The target is a bacterial type II toxin-antitoxin system toxin of the RelE/ParE family, a class of small proteins that partner antitoxins hold in check. The chain modelled here may be one domain of a longer protein.

Target sequence: MTPRYRVEFTRSARKEFERLPAKFRSKVIEALTLLSVNPYSELLQIKKLRGEEHLFRVRLRDHRVVYEIRDKTLVVTVIKIGHRREVYRR

The site combines a helix and nearby loops. The helix offers Ser26, Lys27, Glu30, Ala31, Thr33, Leu34 and Val37; the loops add Met1, Thr2, Pro3, Asn38, the stretch from Ser41 to Gln45, and Arg61. It is a mixed surface, with greasy patches around Leu34, Val37 and Leu43, positive charge at Lys27 and Arg61, and polar groups between them.

The binder is a 92-residue helical miniprotein, and this is the first baseline.

Starting binder sequence: SRSVLRELELFFENYPNPRVQRLLRKVYREGVRGYRSSRESSVRSAIRFVIRRLRRFKRNRRRVGSRSQEQQEAYELASFLAEILEDYLENQ

The two are predicted to dock like this:
Amino acid sequence: MTPRYRVEFTRSARKEFERLPAKFRSKVIEALTLLSVNPYSELLQIKKLRGEEHLFRVRLRDHRVVYEIRDKTLVVTVIKIGHRREVYRR
Amino acid sequence: SRSVLRELELFFENYPNPRVQRLLRKVYREGVRGYRSSRESSVRSAIRFVIRRLRRFKRNRRRVGSRSQEQQEAYELASFLAEILEDYLENQ
């Protein structure tokens, strides 16, 4: 039983990923490996984004990863990797 | 619930590196075994026993030449899994 979903990055998400400290990059990769087996994981802190039918957000400590699930083609696309932006915008 | 442990087992079954898979399945089984030997009877307790074994694997931070890549991968995965299970318990 192999991973069910292929993981891709948008160009902008790839740049955000590459700017992460190496330790956080490892955690993101491990989370994406888990999502490639089950993108609706109960192990991870996932929320479906309101108003966006196929968009989800997973929380990993200080970061959030926004991804799209395309069940027809079995693809998970990472769209955004954010760091506490919401916190500093008070 | 029990579906979290089932998802964890499925994840190991699908993990690409069979040596890392084997190492962490052993850790998982040891955690479940400890739980079964306890007087506890809840899914949350079972998860705590698994976390304890995962955290022990991380603390055994050995640096061994030719095996270091797979040991490092297993170590990082154990740390990651412990963290997400701890987060799961905190948010239930």

Structures and outcomes alike are inferred from a structure prediction model's view of the interface; nothing here is measured. In the starting model, binder helices 1 and 4 make the contacts. On helix 1, Glu7 hydrogen-bonds around target Asn38 to Leu43, while Val4, Phe11 and Asn14 lie against Leu43, Thr33/Leu34 and Val37. On helix 4, Phe80 covers Glu30, Ala31 and Leu34, Glu83 pairs with Lys27, Ile84 meets Leu44, and Asn91 rests on Gln45.

The first step tests p.Phe11Met on helix 1. From what the model says, p.Phe11Met likely diminishes binding, so the baseline stays. Phe11 lies against the target's Thr33 and Leu34; Met11 keeps Leu34 alone. Elsewhere, binder Leu77 gains Glu30, but Glu7 loses its hydrogen bond to the Leu43 backbone and Asn91 loses Gln45. A plausible reason is that methionine lacks phenylalanine's aromatic ring and suits this patch less well.

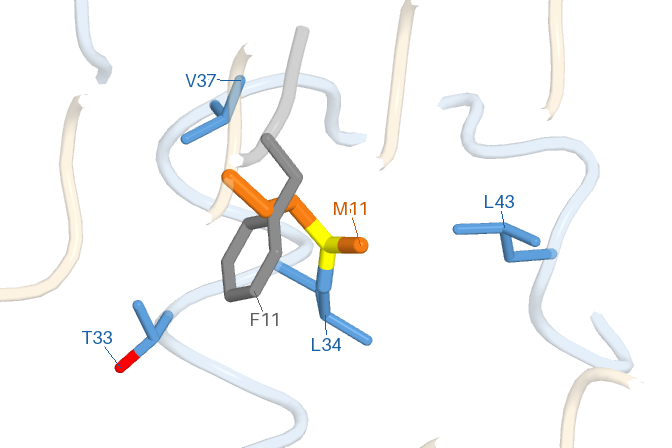
Close-up of p.Phe11Met with target Thr33, Leu34, Val37 and Leu43; the old side chain is gray, the new one orange and the target's residues blue. These views use one predicted model apiece and draw its polar contacts as dashes; the discussion ignores those that don't recur across predictions.

The next step is p.Glu83Trp on helix 4. In the p.Glu83Trp variant, the binder's predicted hold on the target is weaker, and the baseline is kept. Glu83 forms a salt bridge with target Lys27. Trp83 touches Phe24, Lys27, Leu60 and Arg61, and its backbone hydrogen-bonds to Arg61, so it gains contacts but gives up the charge pair. Binder Leu8 and Ile84 also gain Leu43 and Asp87 gains a hydrogen bond to Gln45, while Val4 loses Leu43 and Glu7 loses Ser41. The likely cost is the missing negative charge beside Lys27 and Arg61.

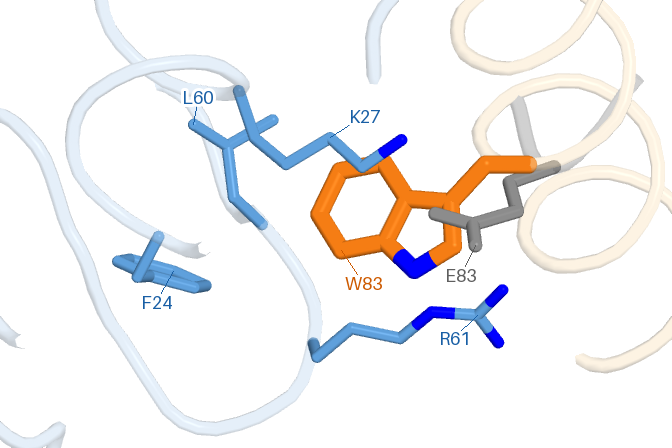
Close-up of p.Glu83Trp with target Phe24, Lys27, Leu60 and Arg61.

Back on helix 1, the substitution is p.Asn14Thr. The predicted effect of p.Asn14Thr on binding is negative, and the baseline does not change. Asn14 sits against target Val37; Thr14 leaves it and comes only marginally near Met1. Binder Leu8 picks up Leu43 as Val4 lets it go. Threonine's smaller side chain may simply not fill the space beside Val37.

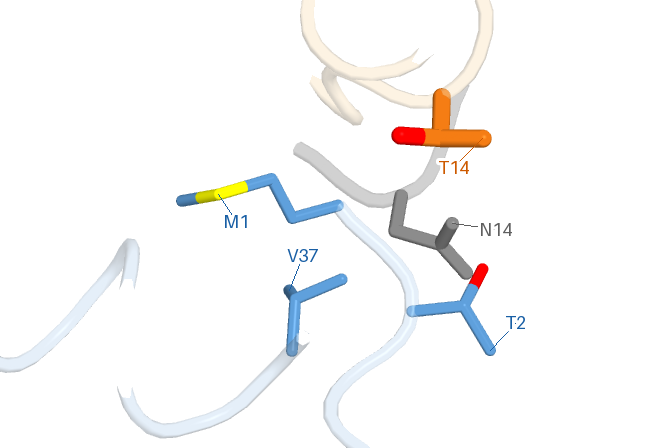
Close-up of p.Asn14Thr with target Met1, Thr2 and Val37.

This step joins three substitutions, p.Glu7Leu/p.Phe80Trp/p.Asp87Ser, one on helix 1 and two on helix 4. The predicted effect of the set is that binding gets much weaker, so the baseline stands. Before the change, Glu7 bonds to Asn38, Ser41 and the backbone of Glu42 and Leu43, Phe80 covers Glu30, Ala31 and Leu34, and Asp87 sits at the margin of Gln45 and Arg61. Afterwards the model offers no placement reliable enough to read contacts from. The loss cannot be assigned to any one of the three.

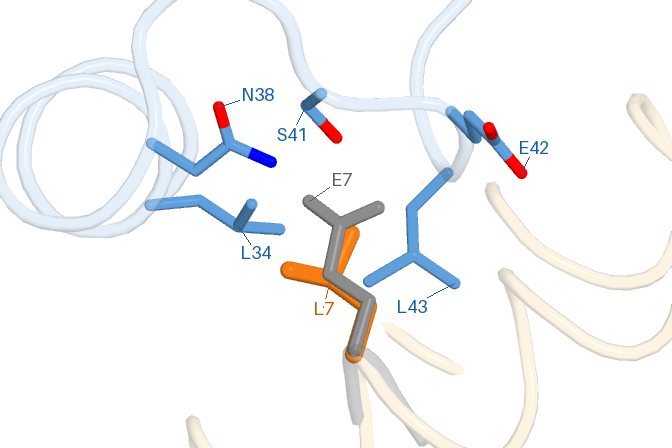
Close-up of p.Glu7Leu, laid onto the earlier design's pose, with target Leu34, Asn38, Ser41, Glu42 and Leu43.

The following step is p.Lys58Leu on helix 3, away from the contact surface. After p.Lys58Leu, the binder is predicted to bind more tightly, and this variant becomes the new baseline. Neither Lys58 nor Leu58 has a steady contact with the target. The differences appear elsewhere: Leu8 now meets Leu43, and Tyr15 both touches and hydrogen-bonds to Glu30. Why a substitution at position 58 should bring these about is not something the contacts explain.

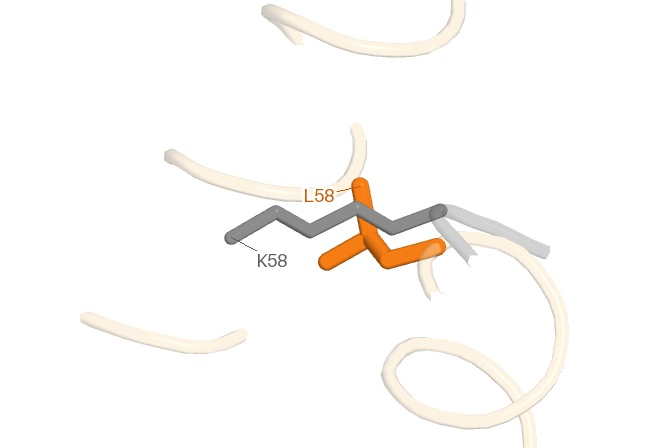
Close-up of p.Lys58Leu, with no target residue close enough to be drawn.

On the new baseline, helix 4 takes p.Glu76Asn/p.Leu77Lys/p.Asn91Tyr together. From what the model says, the combination likely diminishes binding, and it is not carried forward. Glu76 rests on target Ser26, and Asn76 is left at its edge. Lys77 keeps Leu77's contact with Glu30 and adds a salt bridge to it. Tyr91 has a weaker touch on Gln45 than Asn91. Binder Glu86 and Asp87 gain salt bridges with Arg61, but Arg55 brings a like charge near it; Phe11 loses Thr33, and Tyr15 loses Glu30 and Thr33. The new charge pairs apparently do not repay the lost packing, though the three changes cannot be separated here.

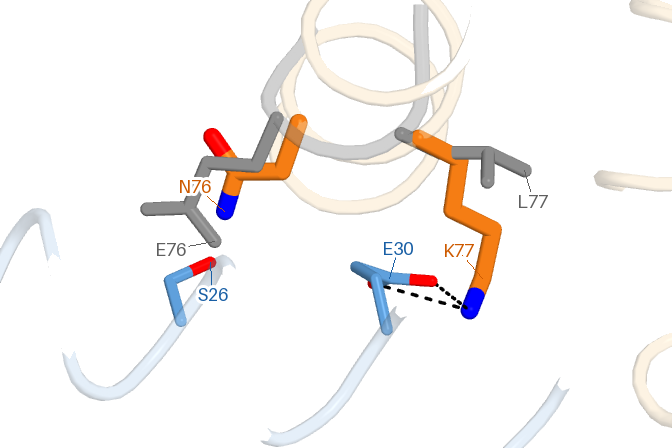
Close-up of p.Leu77Lys and p.Glu76Asn with target Ser26 and Glu30.

Next comes p.Phe80Tyr, a single added hydroxyl on helix 4. In the p.Phe80Tyr variant, the binder's predicted hold on the target is much weaker, and the baseline holds. Phe80 covers Glu30, Ala31 and Leu34; Tyr80 keeps the first and last but loses Ala31. New contacts form from Leu10 to Met1, Asn14 to Pro3 and Tyr88 to Leu43. Against them, Ser3 and Glu7 lose hydrogen bonds at Glu42, and Tyr15 loses its own to Glu30. The polar hydroxyl probably sits poorly in a greasy spot.

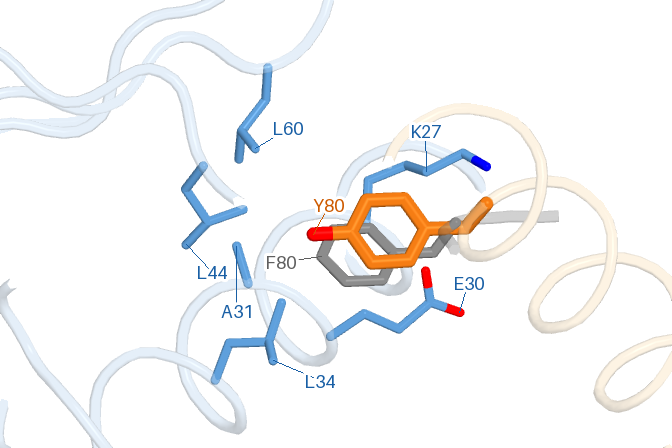
Close-up of p.Phe80Tyr with target Lys27, Glu30, Ala31, Leu34, Leu44 and Leu60.

The next set is p.Phe11Met/p.Phe12Leu/p.Asn60Arg. The predicted effect of these three on binding is strongly negative, leaving the baseline in place. Met11 reaches Glu30 as well as Phe11's partners, Thr33 and Leu34, so the local contacts do not explain the result. Positions 12 and 60 have no steady target contact before or after. Elsewhere, Ile84 gains Leu43, while Leu8 loses it, Asn14 loses Val37 and Tyr15 loses its hydrogen bond to Glu30. No single substitution can be blamed.

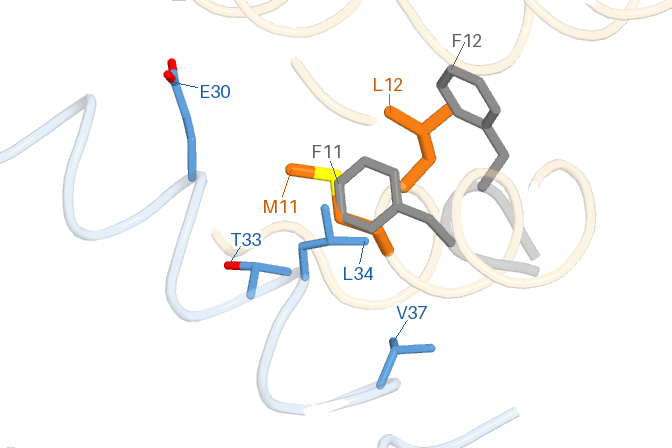
Close-up of p.Phe11Met and p.Phe12Leu with target Glu30, Thr33, Leu34 and Val37.

Helix 1 then takes p.Val4Phe/p.Glu7Ser/p.Asn14Tyr. The expected effect of this set is that binding gets much weaker, and the baseline remains. Phe4 keeps Val4's contact with Leu43 and adds Glu42, including a hydrogen bond from its backbone. Tyr14 stays on Val37, as Asn14 does. Ser7 retains Leu43 but none of Glu7's hydrogen bonds to Ser41 and the Glu42 backbone, nor its contact with Asn38. Tyr15 and Asn91 also lose Glu30 and Gln45, and Glu76 lies near the like-charged Glu30. The loss of the acid at position 7 is a reasonable suspect, but this step does not isolate it.

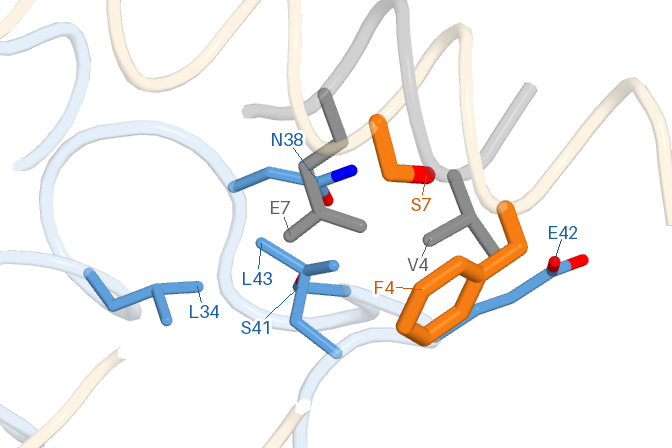
Close-up of p.Glu7Ser and p.Val4Phe with target Leu34, Asn38, Ser41, Glu42 and Leu43.

A loop position is next, with p.Ser68Thr. After p.Ser68Thr, the binder is predicted to bind about as before, and the baseline is unchanged. Neither side chain has a steady contact with the target, and no contact shifts elsewhere. A small polar residue replaces another, away from the interface.

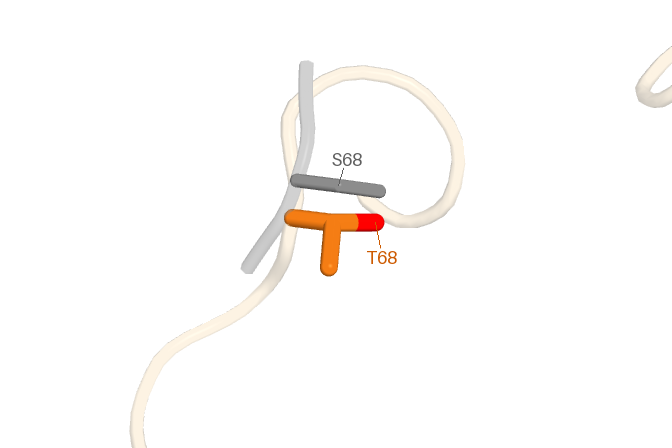
Close-up of p.Ser68Thr, with no target residue close enough to be drawn.

Now p.Asn91Tyr is tried alone, near the end of helix 4. From what the model says, p.Asn91Tyr likely has no effect on binding, and the baseline stays. Asn91 rests on target Gln45; Tyr91 is only at the fringe of Gln45 and Arg59, while binder Ser79 gains a hydrogen bond to Lys27. That gain may offset the looser contact. On this same baseline, tyrosine at 91 therefore seems unlikely to account by itself for the earlier loss alongside Asn76 and Lys77.

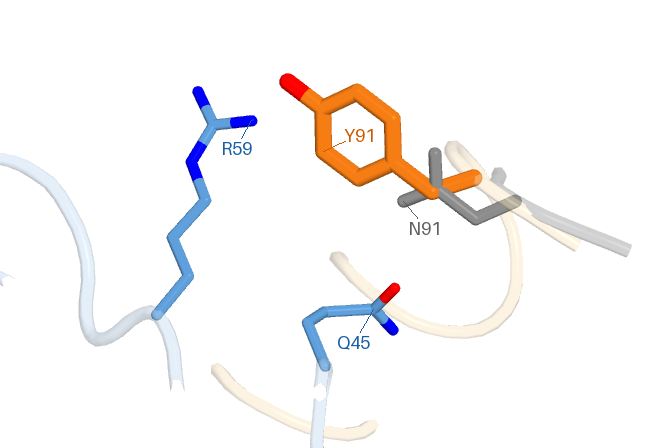
Close-up of p.Asn91Tyr with target Gln45 and Arg59.

The next substitution is p.Glu7Leu by itself. In the p.Glu7Leu variant, the binder's predicted hold on the target is much weaker, so the baseline is kept. Glu7 touches Asn38, Ser41 and Leu43 and hydrogen-bonds to Ser41 and the Glu42 backbone. With Leu7, the model again gives no trustworthy placement. Leucine's side chain cannot hydrogen-bond, which probably matters among these polar partners. This one change is enough to produce a large predicted loss.

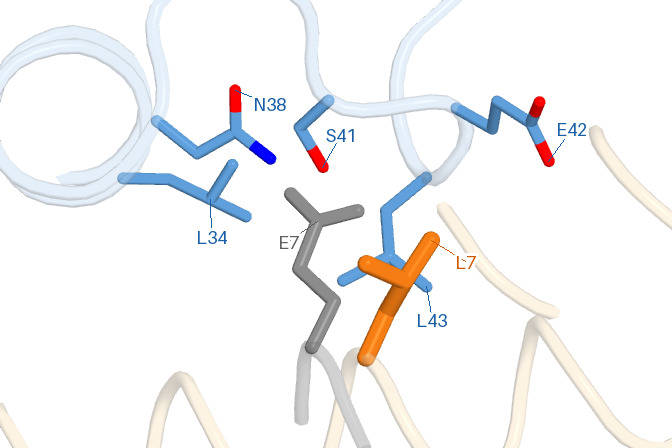
Close-up of p.Glu7Leu with target Leu34, Asn38, Ser41, Glu42 and Leu43.

The same position then takes p.Glu7Asn. The predicted effect of p.Glu7Asn on binding is strongly negative, and the baseline stands. Asn7 hydrogen-bonds to target Asn38 and still touches Leu43, but it loses Ser41 and the Glu42 backbone; Val4 loses Leu43 too. Being polar is apparently not enough here, and the missing negative charge may be why.

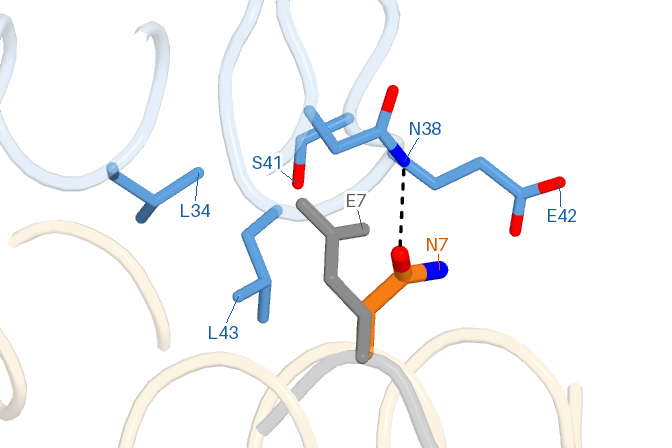
Close-up of p.Glu7Asn with target Leu34, Asn38, Ser41, Glu42 and Leu43.

The next set is p.Ser1Thr/p.Phe11Met/p.Asn91Gly. The expected effect of the three together is that binding gets much weaker, and the baseline remains. Ser1 grazes Glu42, and Thr1 does not. Met11 keeps Leu34 but loses Thr33. Gly91, having no side chain, gives up Gln45. Ile84 gains Leu43, while Tyr15 loses its contact with Glu30. Lost packing at 11 and 91 fits the result, but their shares are unknown.

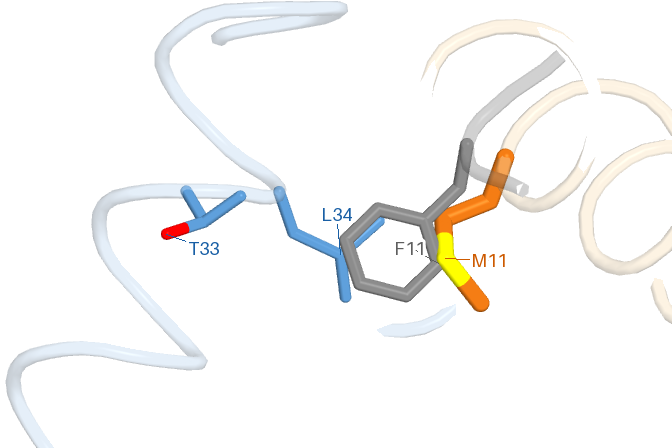
Close-up of p.Phe11Met with target Thr33 and Leu34.

This step combines p.Glu7Asp/p.Ser79Asp/p.Asn91Arg. With these substitutions, the binder is predicted to bind more tightly, and the variant becomes the baseline. Asp7 hydrogen-bonds to Asn38 and Ser41, though it gives up Leu43 and the Glu42 backbone. Asp79 turns Ser79's marginal approach to Lys27 into a salt bridge. Arg91 keeps Gln45 and hydrogen-bonds to the Glu42 backbone. Elsewhere, Glu76 and Asp87 gain hydrogen bonds to Ser26 and Gln45, while Ser3 loses Glu42 and Tyr15 loses Glu30. The added charged and polar contacts plausibly outweigh the losses, but which substitution contributes most is unresolved.

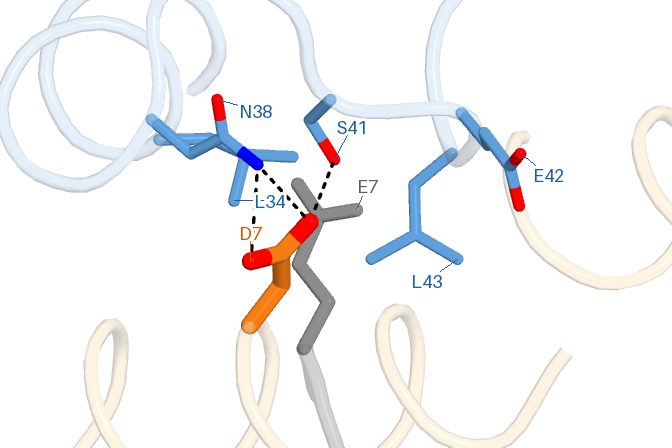
Close-up of p.Glu7Asp with target Leu34, Asn38, Ser41, Glu42 and Leu43.

Helix 1 now takes p.Arg2Phe/p.Val4Pro/p.Leu10Ala. From what the model says, this set likely has no effect on binding, and it is not carried forward. Position 2 has no steady target contact with either residue. Pro4 stays on Leu43 and Ala10 stays on Val37, like the residues they replace. The preserved contacts fit the neutral result, although opposing effects could be hidden within the set.

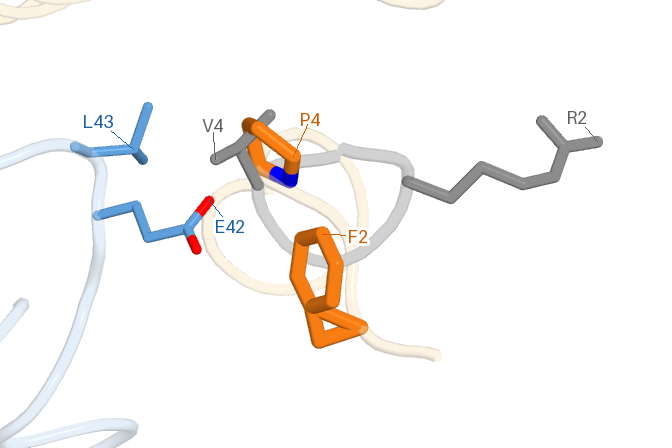
Close-up of p.Val4Pro and p.Arg2Phe with target Glu42 and Leu43.

The best design overall is thus the baseline carrying p.Lys58Leu, p.Glu7Asp, p.Ser79Asp and p.Asn91Arg, predicted to bind far better than the starting design.

Final binder sequence: SRSVLRDLELFFENYPNPRVQRLLRKVYREGVRGYRSSRESSVRSAIRFVIRRLRRFLRNRRRVGSRSQEQQEAYELADFLAEILEDYLERQ

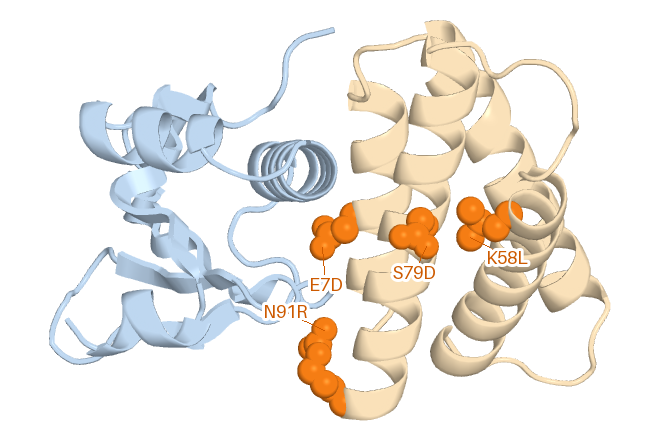
The whole final complex, with the target pale blue, the binder pale orange, and the side chains that differ from the start shown as orange spheres.

For this target, the predictions favor a binder that presses two helices onto the site and matches each patch in kind. Position 7 on helix 1 favors an acid facing Asn38 and Ser41: glutamate and aspartate each appear in a baseline, while leucine and asparagine each cost much alone. Position 80 on helix 4 favors phenylalanine against Glu30 and Ala31; even tyrosine is costly. Position 83 favors glutamate, which in the final model pairs with both Lys27 and Arg61, and a bulky neutral tryptophan does not replace it. Aspartate at 79 looks useful beside Lys27, and arginine at 91 beside Glu42 and Gln45, though both arrive together with Asp7.

Phenylalanine is favored over methionine at 11, beside Thr33 and Leu34, and asparagine over threonine at 14, beside Val37. Tyrosine at 14 remains unjudged, having been tried only in company. Positions 4 and 10 lie against Leu43 and Val37, and seem to tolerate a change of side chain that keeps those contacts. Leucine is favored over lysine at 58 for reasons the contacts do not show. What to avoid, on these predictions, is removing the acid at 7 or 83, putting a polar group on the ring at 80, or thinning the packing on helix 1.